A minibinder for eukaryotic translation elongation factor 1 epsilon-1

Target sequence: MMALRELSSLEKSLGLKNPNKYCTQGDKKVPVLHSNNGPSLVGLVTIATHLVQEAKRPELLGGSAEHKALVQQWLEYRLTKVDGCHKDDIKTILKDLNSYLEDKVYLAGNQFTLADTLMYYGIHHIIVDLAIQEKEKHMNVTRWFDHVQHYTGVRHHLPPVVVLRNRVYTSGHH

Starting binder sequence: GLQPYYDELTRFVREYVAKNYKRPGAAAYAEELVAEAKEWFQMYVDEGSDPDDAVFAVKDDVRFAVRRAN

The predicted pose of the binder on its target:
Amino acid sequence: MMALRELSSLEKSLGLKNPNKYCTQGDKKVPVLHSNNGPSLVGLVTIATHLVQEAKRPELLGGSAEHKALVQQWLEYRLTKVDGCHKDDIKTILKDLNSYLEDKVYLAGNQFTLADTLMYYGIHHIIVDLAIQEKEKHMNVTRWFDHVQHYTGVRHHLPPVVVLRNRVYTSGHH
Amino acid sequence: GLQPYYDELTRFVREYVAKNYKRPGAAAYAEELVAEAKEWFQMYVDEGSDPDDAVFAVKDDVRFAVRRAN
Repeated sequence: MMALRELSSLEKSLGLKNPNKYCTQGDKKVPVLHSNNGPSLVGLVTIATHLVQEAKRPELLGGSAEHKALVQQWLEYRLTKVDGCHKDDIKTILKDLNSYLEDKVYLAGNQFTLADTLMYYGIHHIIVDLAIQEKEKHMNVTRWFDHVQHYTGVRHHLPPVVVLRNRVYTSGHH
Repeated sequence: GLQPYYDELTRFVREYVAKNYKRPGAAAYAEELVAEAKEWFQMYVDEGSDPDDAVFAVKDDVRFAVRRAN
């Protein structure tokens, strides 16, 4: 997913009415938001954090200091582990996320945050290509992904990923 | 309508919390989670899920929420 399209999707999910114009810089095509009245913002997480503040949704960055730190840890994981990964790293990313999400609805604490949105955008291309057996192997990630893709306004232009949740018929049989 | 699905989720959440929640205040927690489960159900339906599929998805989410809360 191109960073500029991802930022446009984030603006829509936040209900921002005045779309920004972004450019890119460098070989990695890092997004840049120029301002008439201040310094340019460089990087996906920096710009996304600014958009959350512009939308007056500070709860998406976390509540307590501990919660904010956890949100920032996941935003950094997106930039440092996901965005630069080789195909060999995908298995490790899925394993780590799946283990972490074993007992969680959201990535950071007990509420939806920017970490959920940006991780969803960052791994959508991985999840869409997974075979059914690989989705079943990573059921915690798959459950989380399915929840986030249904969160109001988040999915927008991205194709939905069909997730077949385990259906227990009274006795645990299928 | 959707009322039978809300009723089913309400029963599921109350029963699941009563059985699986390990902290004090299970009844109060269950009512908070019922409200959240209904919001999740509506979220799935609003984004195009069949209501039967939405019920199963919400039940999964409830299980993870209770694991987190313990």

The site on eukaryotic translation elongation factor 1 epsilon-1 combined a helical face bearing Arg143, Asp146, His147 and His150, a stretch from Glu102 to Asn110, and a loop carrying Arg165 and Arg167. The 70-residue binder met it mainly with its second and third helices. Every residue numbered above 100 here belongs to the target, and every mutation is in the binder.

None of these binders was made or tested, and all structures and binding effects are predictions. Each variant was built on the running best, initially the starting design, and compared with it.

1. Asp61Leu appeared strongly detrimental to predicted binding. Asp61, on the binder's third helix, had formed salt bridges with the target's Arg143 and Arg165, and had both hydrogen-bonded to and rested against His147. Leucine is similar in size but has no charge and no hydrogen-bonding side chain. The variant had no reliable bound pose, perhaps because the surrounding residues still depended on that polar network.

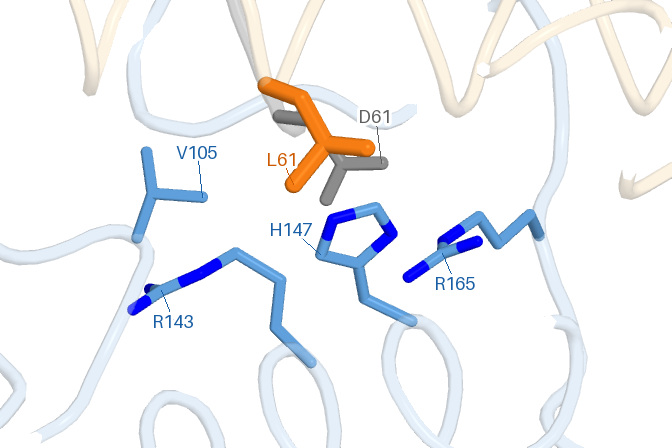
Asp61Leu beside Val105, Arg143, His147 and Arg165, with the old side chain gray, the new one orange and the target's residues blue. Dashes in these pictures mark polar contacts in a single prediction; some don't hold up in repeat predictions, and the text doesn't count them.

2. For Tyr44Glu/Ala57Glu/Ala65Trp, the computed consequence for complex formation was a large loss. Tyr44, on the second helix, had hydrogen-bonded to the target's His147 and Arg165 and lain against His147 and His150. On the third helix, Ala57 had touched Arg165 and bonded to it through the backbone, while Ala65 only grazed Val105. The variant removed an aromatic ring and enlarged both alanines, and no trustworthy complex emerged. The blame could not be assigned to any one mutation.

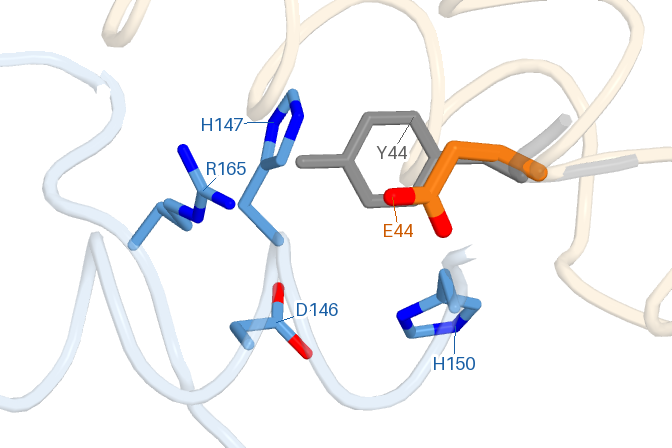
Tyr44Glu, with the variant laid onto the earlier design's pose, near Asp146, His147, His150 and Arg165.

3. I'd call Tyr44Arg a loser by a wide margin in predicted binding. The arginine kept contact with the target's His150 and made a salt bridge to Asp146, but it gave up the tyrosine's hydrogen bonds and placed a positive charge near Arg165. Binder Met43 also came away from His147 and His150, and Asp61 lost its salt bridge to Arg143. In this setting, the new ion pair apparently could not pay for the disturbance around it.

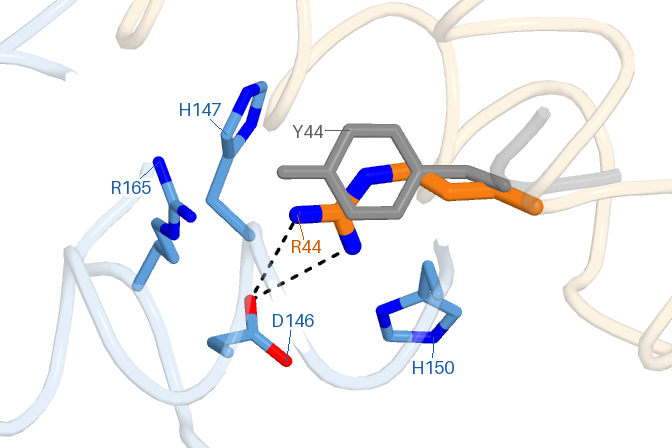
Tyr44Arg among the target's Asp146, His147, His150 and Arg165.

4. Trp40Tyr/Met43Glu/Ala65Tyr looked very damaging to modelled binding. On the second helix, Trp40 had covered the target's Val105 and His147 and hydrogen-bonded to Tyr106, while Met43 nestled against His147, His150 and Tyr151. The variant could not be placed with confidence. A smaller ring at 40, a charge on the largely aromatic surface under 43, or extra bulk at 65 near Val105 could each have contributed.

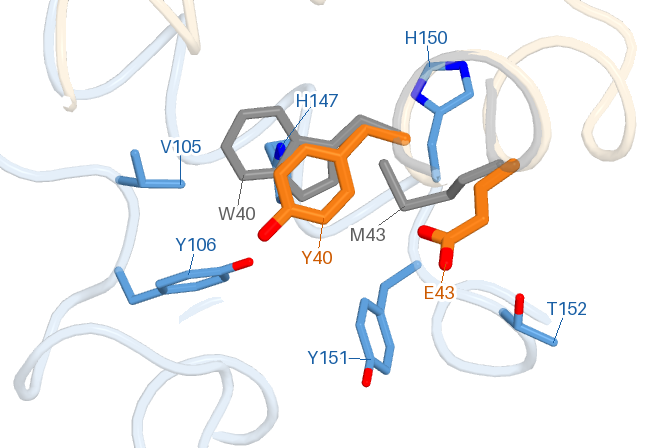
Trp40Tyr/Met43Glu, superimposed on the earlier design's pose, with Val105, Tyr106, His147, His150 and Tyr151.

5. Phe64Val brought a steep predicted loss in complex formation. Phe64 had reached from the third helix to the target's Glu102, Lys104, Asn140 and Arg143. Even polar residues like these offer carbon-rich stretches for a ring to lie on. Valine is hydrophobic too, but much shorter, and no dependable pose was found. With the rest of the starting interface unchanged, the ring's reach seemed to matter.

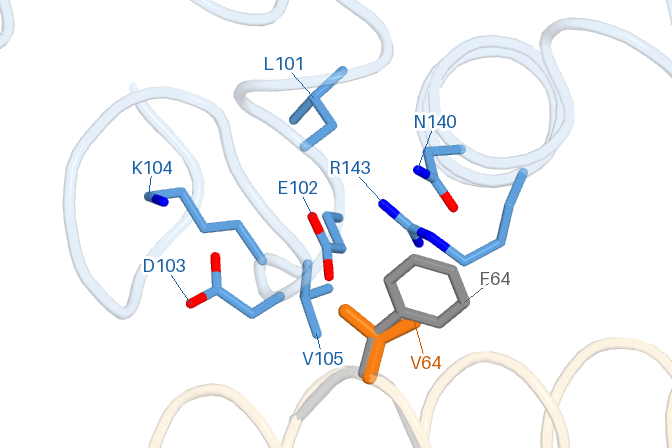
Phe64Val, overlaid on the earlier design's pose, near Glu102, Lys104, Asn140 and Arg143.

6. I'd count Phe64Asn as a heavy loser for computed binding. Asparagine might seem a natural match for the polar target residues around Phe64, but it gave no credible complex either. Its small amide probably could not replace the ring's broad packing surface. Polar neighbors do not necessarily call for a polar side chain.

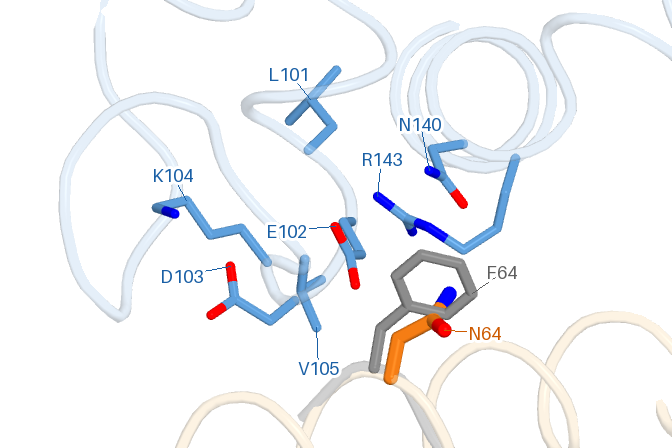
Phe64Asn, shown on the earlier design's pose, with Glu102, Lys104, Asn140 and Arg143.

7. Glu47Tyr appeared highly unfavorable for predicted binding. Glu47, toward the end of the second helix, had leaned on the target's His150. The tyrosine did the same and added a hydrogen bond to the backbone of Gly153. These contacts did not explain the decline, a reminder that an extra hydrogen bond need not improve a design.

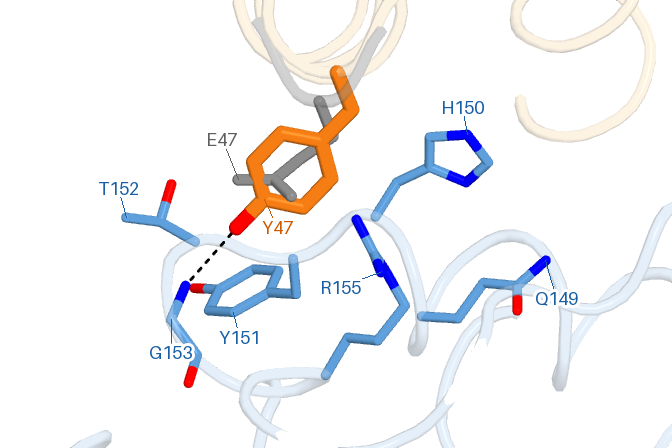
Glu47Tyr beside the target's His150, Tyr151, Thr152 and Gly153.

8. The modelled effect of Asp53Thr/Asp61Asn/Arg67Gln on complex formation was a major loss. All three mutations removed charges from the third helix. Asp53 had paired with the target's Arg167, and Asp61 with Arg143 and Arg165, while Arg67 had touched Asp103 and hydrogen-bonded to the backbone of Glu102. No reliable pose remained. Neutral polar groups cannot form salt bridges, which may have been the problem, but the individual effects were not separable.

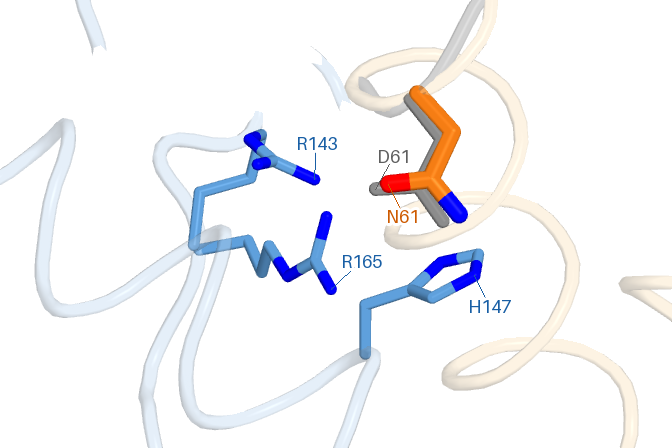
Asp61Asn, with the variant placed on the earlier design's pose, near Arg143, His147 and Arg165.

9. I'd rate Asp60Gln as far worse for predicted binding. Asp60, on the third helix, had lain against the target's Arg165 and formed a salt bridge with it. With the longer, uncharged glutamine, the binder found no convincing position. The starting design appeared to rely on acidic partners for that arginine.

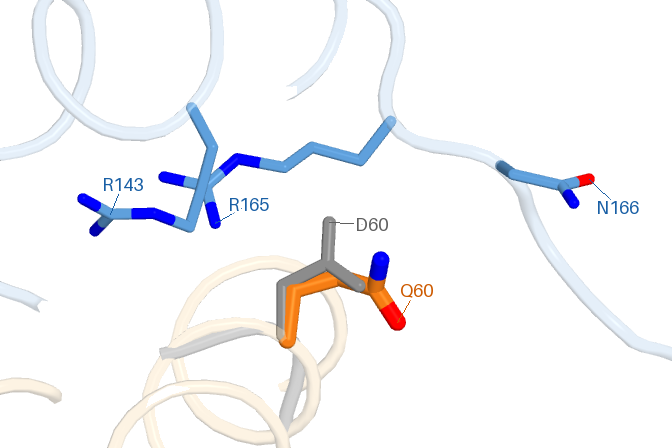
Asp60Gln, laid onto the earlier design's pose, with Arg143, Arg165 and Asn166.

10. Tyr44His appeared severely detrimental to computed binding. Histidine retains an aromatic ring and can hydrogen-bond, yet the pose became uncertain. It is shorter than tyrosine and presumably could not reproduce the bonds to the target's His147 and Arg165 while also lying on His150. The starting design was still the running best.

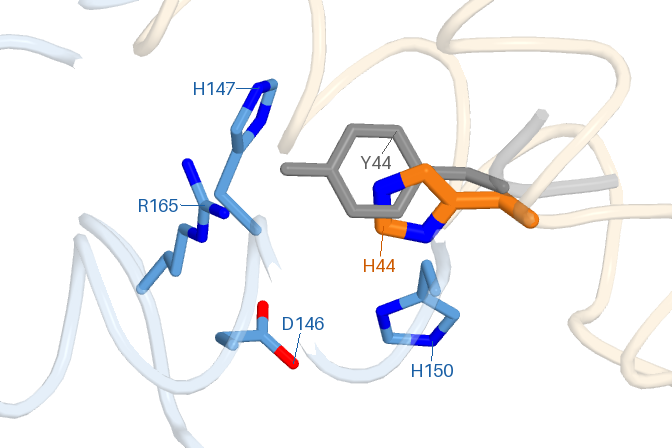
Tyr44His near the target's Asp146, His147, His150 and Arg165.

11. For Glu47Gln, the predicted consequence for complex formation was a gain. Glutamine rested on the target's His150 just as glutamate had, keeping the shape while dropping the charge. Elsewhere, binder Glu36 gained a hydrogen bond to Tyr106, Asp60 settled against Arg143, and Phe56 left Arg167. A neutral side chain of this size may suit the spot better, although the unchanged local contact offered no clear explanation. This variant became the running best, and Gln47 was carried forward.

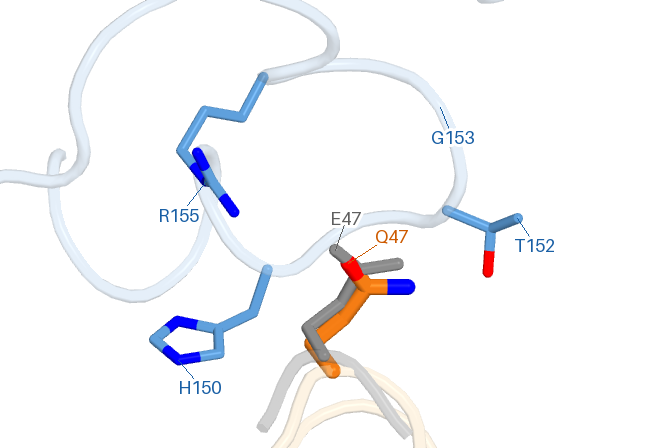
Glu47Gln with the target's His150, Thr152, Gly153 and Arg155.

12. I'd call Asp61Leu, now alongside Gln47, a big loser for modelled binding. This time there was a pose to inspect: leucine lay against the target's Arg143 and His147, without the aspartate's salt bridges or hydrogen bond. Binder Tyr44 traded its hydrogen bond to His147 for one to Asp146, Trp40 lost Val105, and Met43 lost His147. Leucine could evidently occupy the position, but seemed to unsettle its neighbors on the second helix.

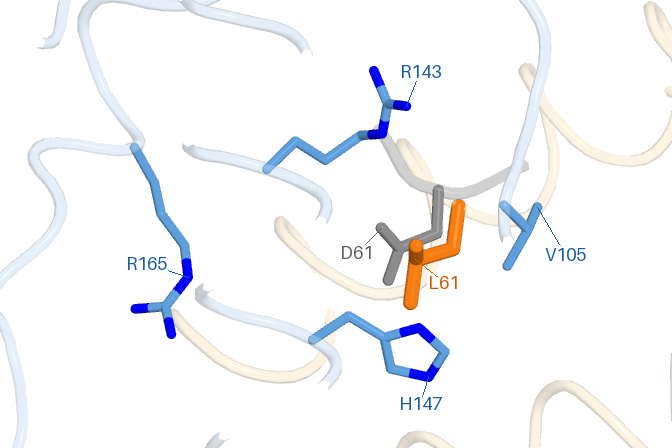
Asp61Leu in the Gln47 design, near Val105, Arg143, His147 and Arg165.

13. Tyr44Arg, also alongside Gln47, looked strongly detrimental to predicted binding. The tyrosine's ring and its hydrogen bonds to the target's His147 and Arg165 were removed, and no dependable complex was obtained. As in variant 3, arginine may have been a poor fit while the binder's remaining residues were arranged around Arg165.

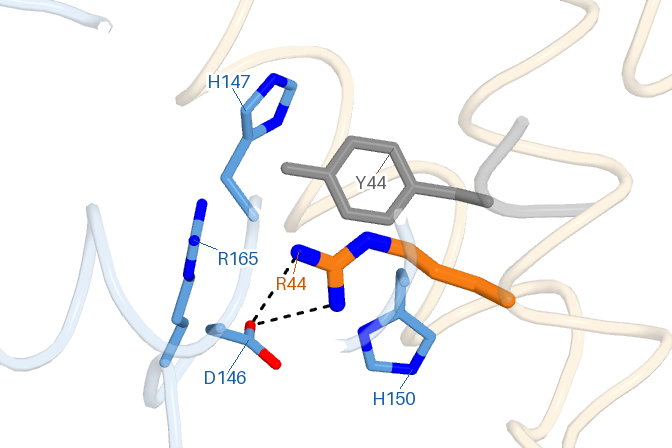
Tyr44Arg in the Gln47 design, with Asp146, His147, His150 and Arg165.

14. Tyr44Arg/Asp61Leu/Phe64Val produced a large computed gain in complex formation. Arg44 formed a salt bridge with the target's Asp146 and lay on His150, now without a close approach to Arg165. Leu61 packed against Arg143 and His147. Val64 kept the phenylalanine's contacts with Lys104 and Arg143, but exchanged Glu102 and Asn140 for Asp103 and Val105. Binder Arg67 gained packing and a salt bridge with Glu102. There were apparent costs: Arg68 came near the like-charged Lys104, Glu36 lost its bond to Tyr106, and Met43 left His147 and His150. Each mutation had been very harmful when tried singly, so the benefit seemed to belong to the combination. Tyr44 and Asp61 had both bonded to His147 and Arg165; replacing them together, with a smaller residue at 64, may have let the helices settle into a fit that no longer needed Arg165. All three were carried forward in the new running best.

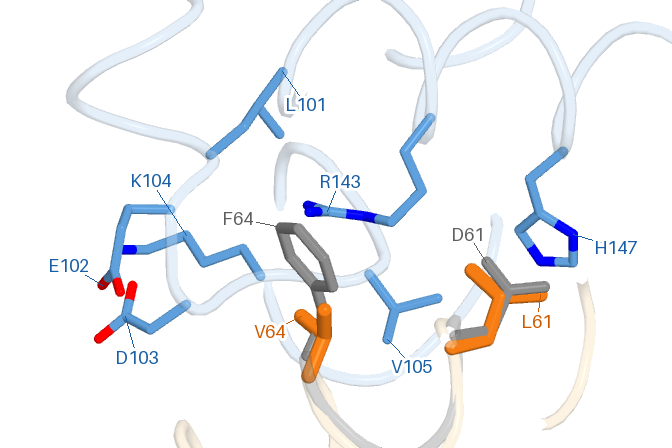
Phe64Val and Asp61Leu with Glu102, Asp103, Lys104, Val105, Arg143 and His147.

15. I'd call Glu36Asp neutral for predicted binding. In the running best, this second-helix glutamate only brushed the target's Tyr106 and Asn110, and the shorter aspartate made no lasting contact. There was probably little to lose at this edge of the interface. Glu36 was retained.

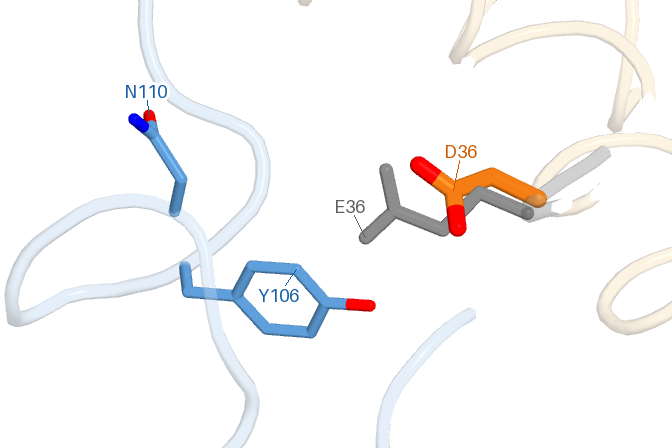
Glu36Asp near the target's Tyr106 and Asn110.

16. Trp40Ser appeared detrimental to modelled binding. Tryptophan had spanned the target's Val105 and His147 and hydrogen-bonded to Tyr106, whereas serine only skimmed His147. Binder Gln47 gained a hydrogen bond to the backbone of His150, and Arg68 picked up contact with Asp103, while Arg67 stopped packing against Glu102. These adjustments apparently did not make up for the missing indole ring, and Trp40 stayed.

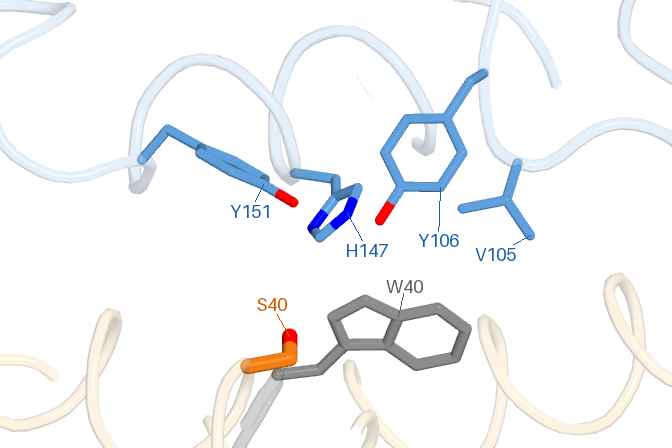
Trp40Ser with the target's Val105, Tyr106, His147 and Tyr151.

17. Asp52Phe made no appreciable difference to predicted complex formation. Asp52, on the third helix, had no persistent contact with the target. Phenylalanine reached Arg167, and binder Asp60 regained a salt bridge with Arg165. Such peripheral contacts may have been too exposed to solvent to add much, and the mutation was not kept.

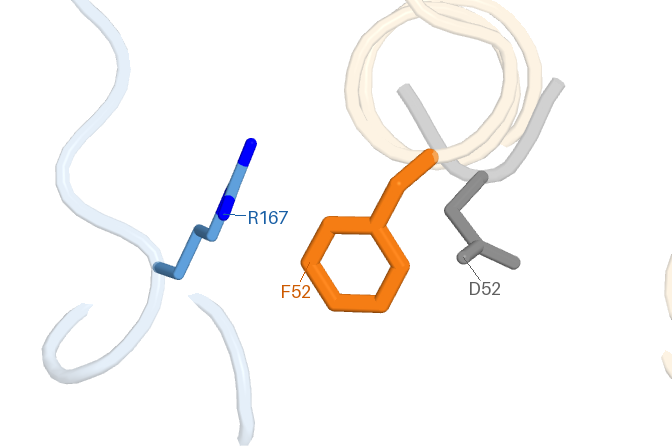
Asp52Phe beside the target's Arg167.

The best design overall was variant 14, carrying Tyr44Arg/Glu47Gln/Asp61Leu/Phe64Val. It had a confidently modelled interface and was predicted to bind far better than the starting design.

Final binder sequence: GLQPYYDELTRFVREYVAKNYKRPGAAAYAEELVAEAKEWFQMRVDQGSDPDDAVFAVKDLVRVAVRRAN

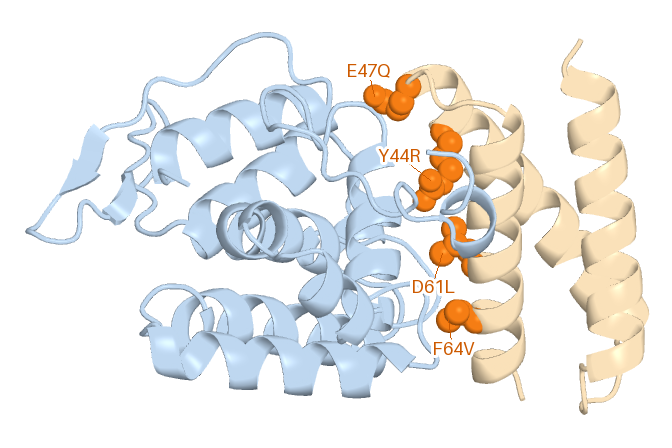
The whole final complex, with the target pale blue, the binder pale orange and the side chains that differ from the start as orange spheres.

For this target, the predictions favored a large aromatic at binder position 40, where tryptophan covered Val105 and His147 and bonded to Tyr106. At 47, beside His150, they favored neutral glutamine over glutamate or tyrosine. They also favored three side chains as a set: arginine at 44 to pair with Asp146, leucine at 61 against Arg143 and His147, and a compact valine at 64 against Asp103 through Val105. Around these, the final model kept Met43 on Tyr151, Ser49 bonded to His150, Asp53 paired with Arg167, Arg67 paired with Glu102 and Arg68 bonded to Asn110, though none of these binder residues was varied alone.

The predictions argued against shrinking Trp40 to serine, against changing 44, 61 or 64 singly, and against removing the charge at 60 while the interface still leaned on Arg165. The mutations tried at 36 and 52 offered little. Above all, they favored treating 44, 61 and 64 as a unit, since side chains that fared poorly one at a time gave the strongest predicted binding together.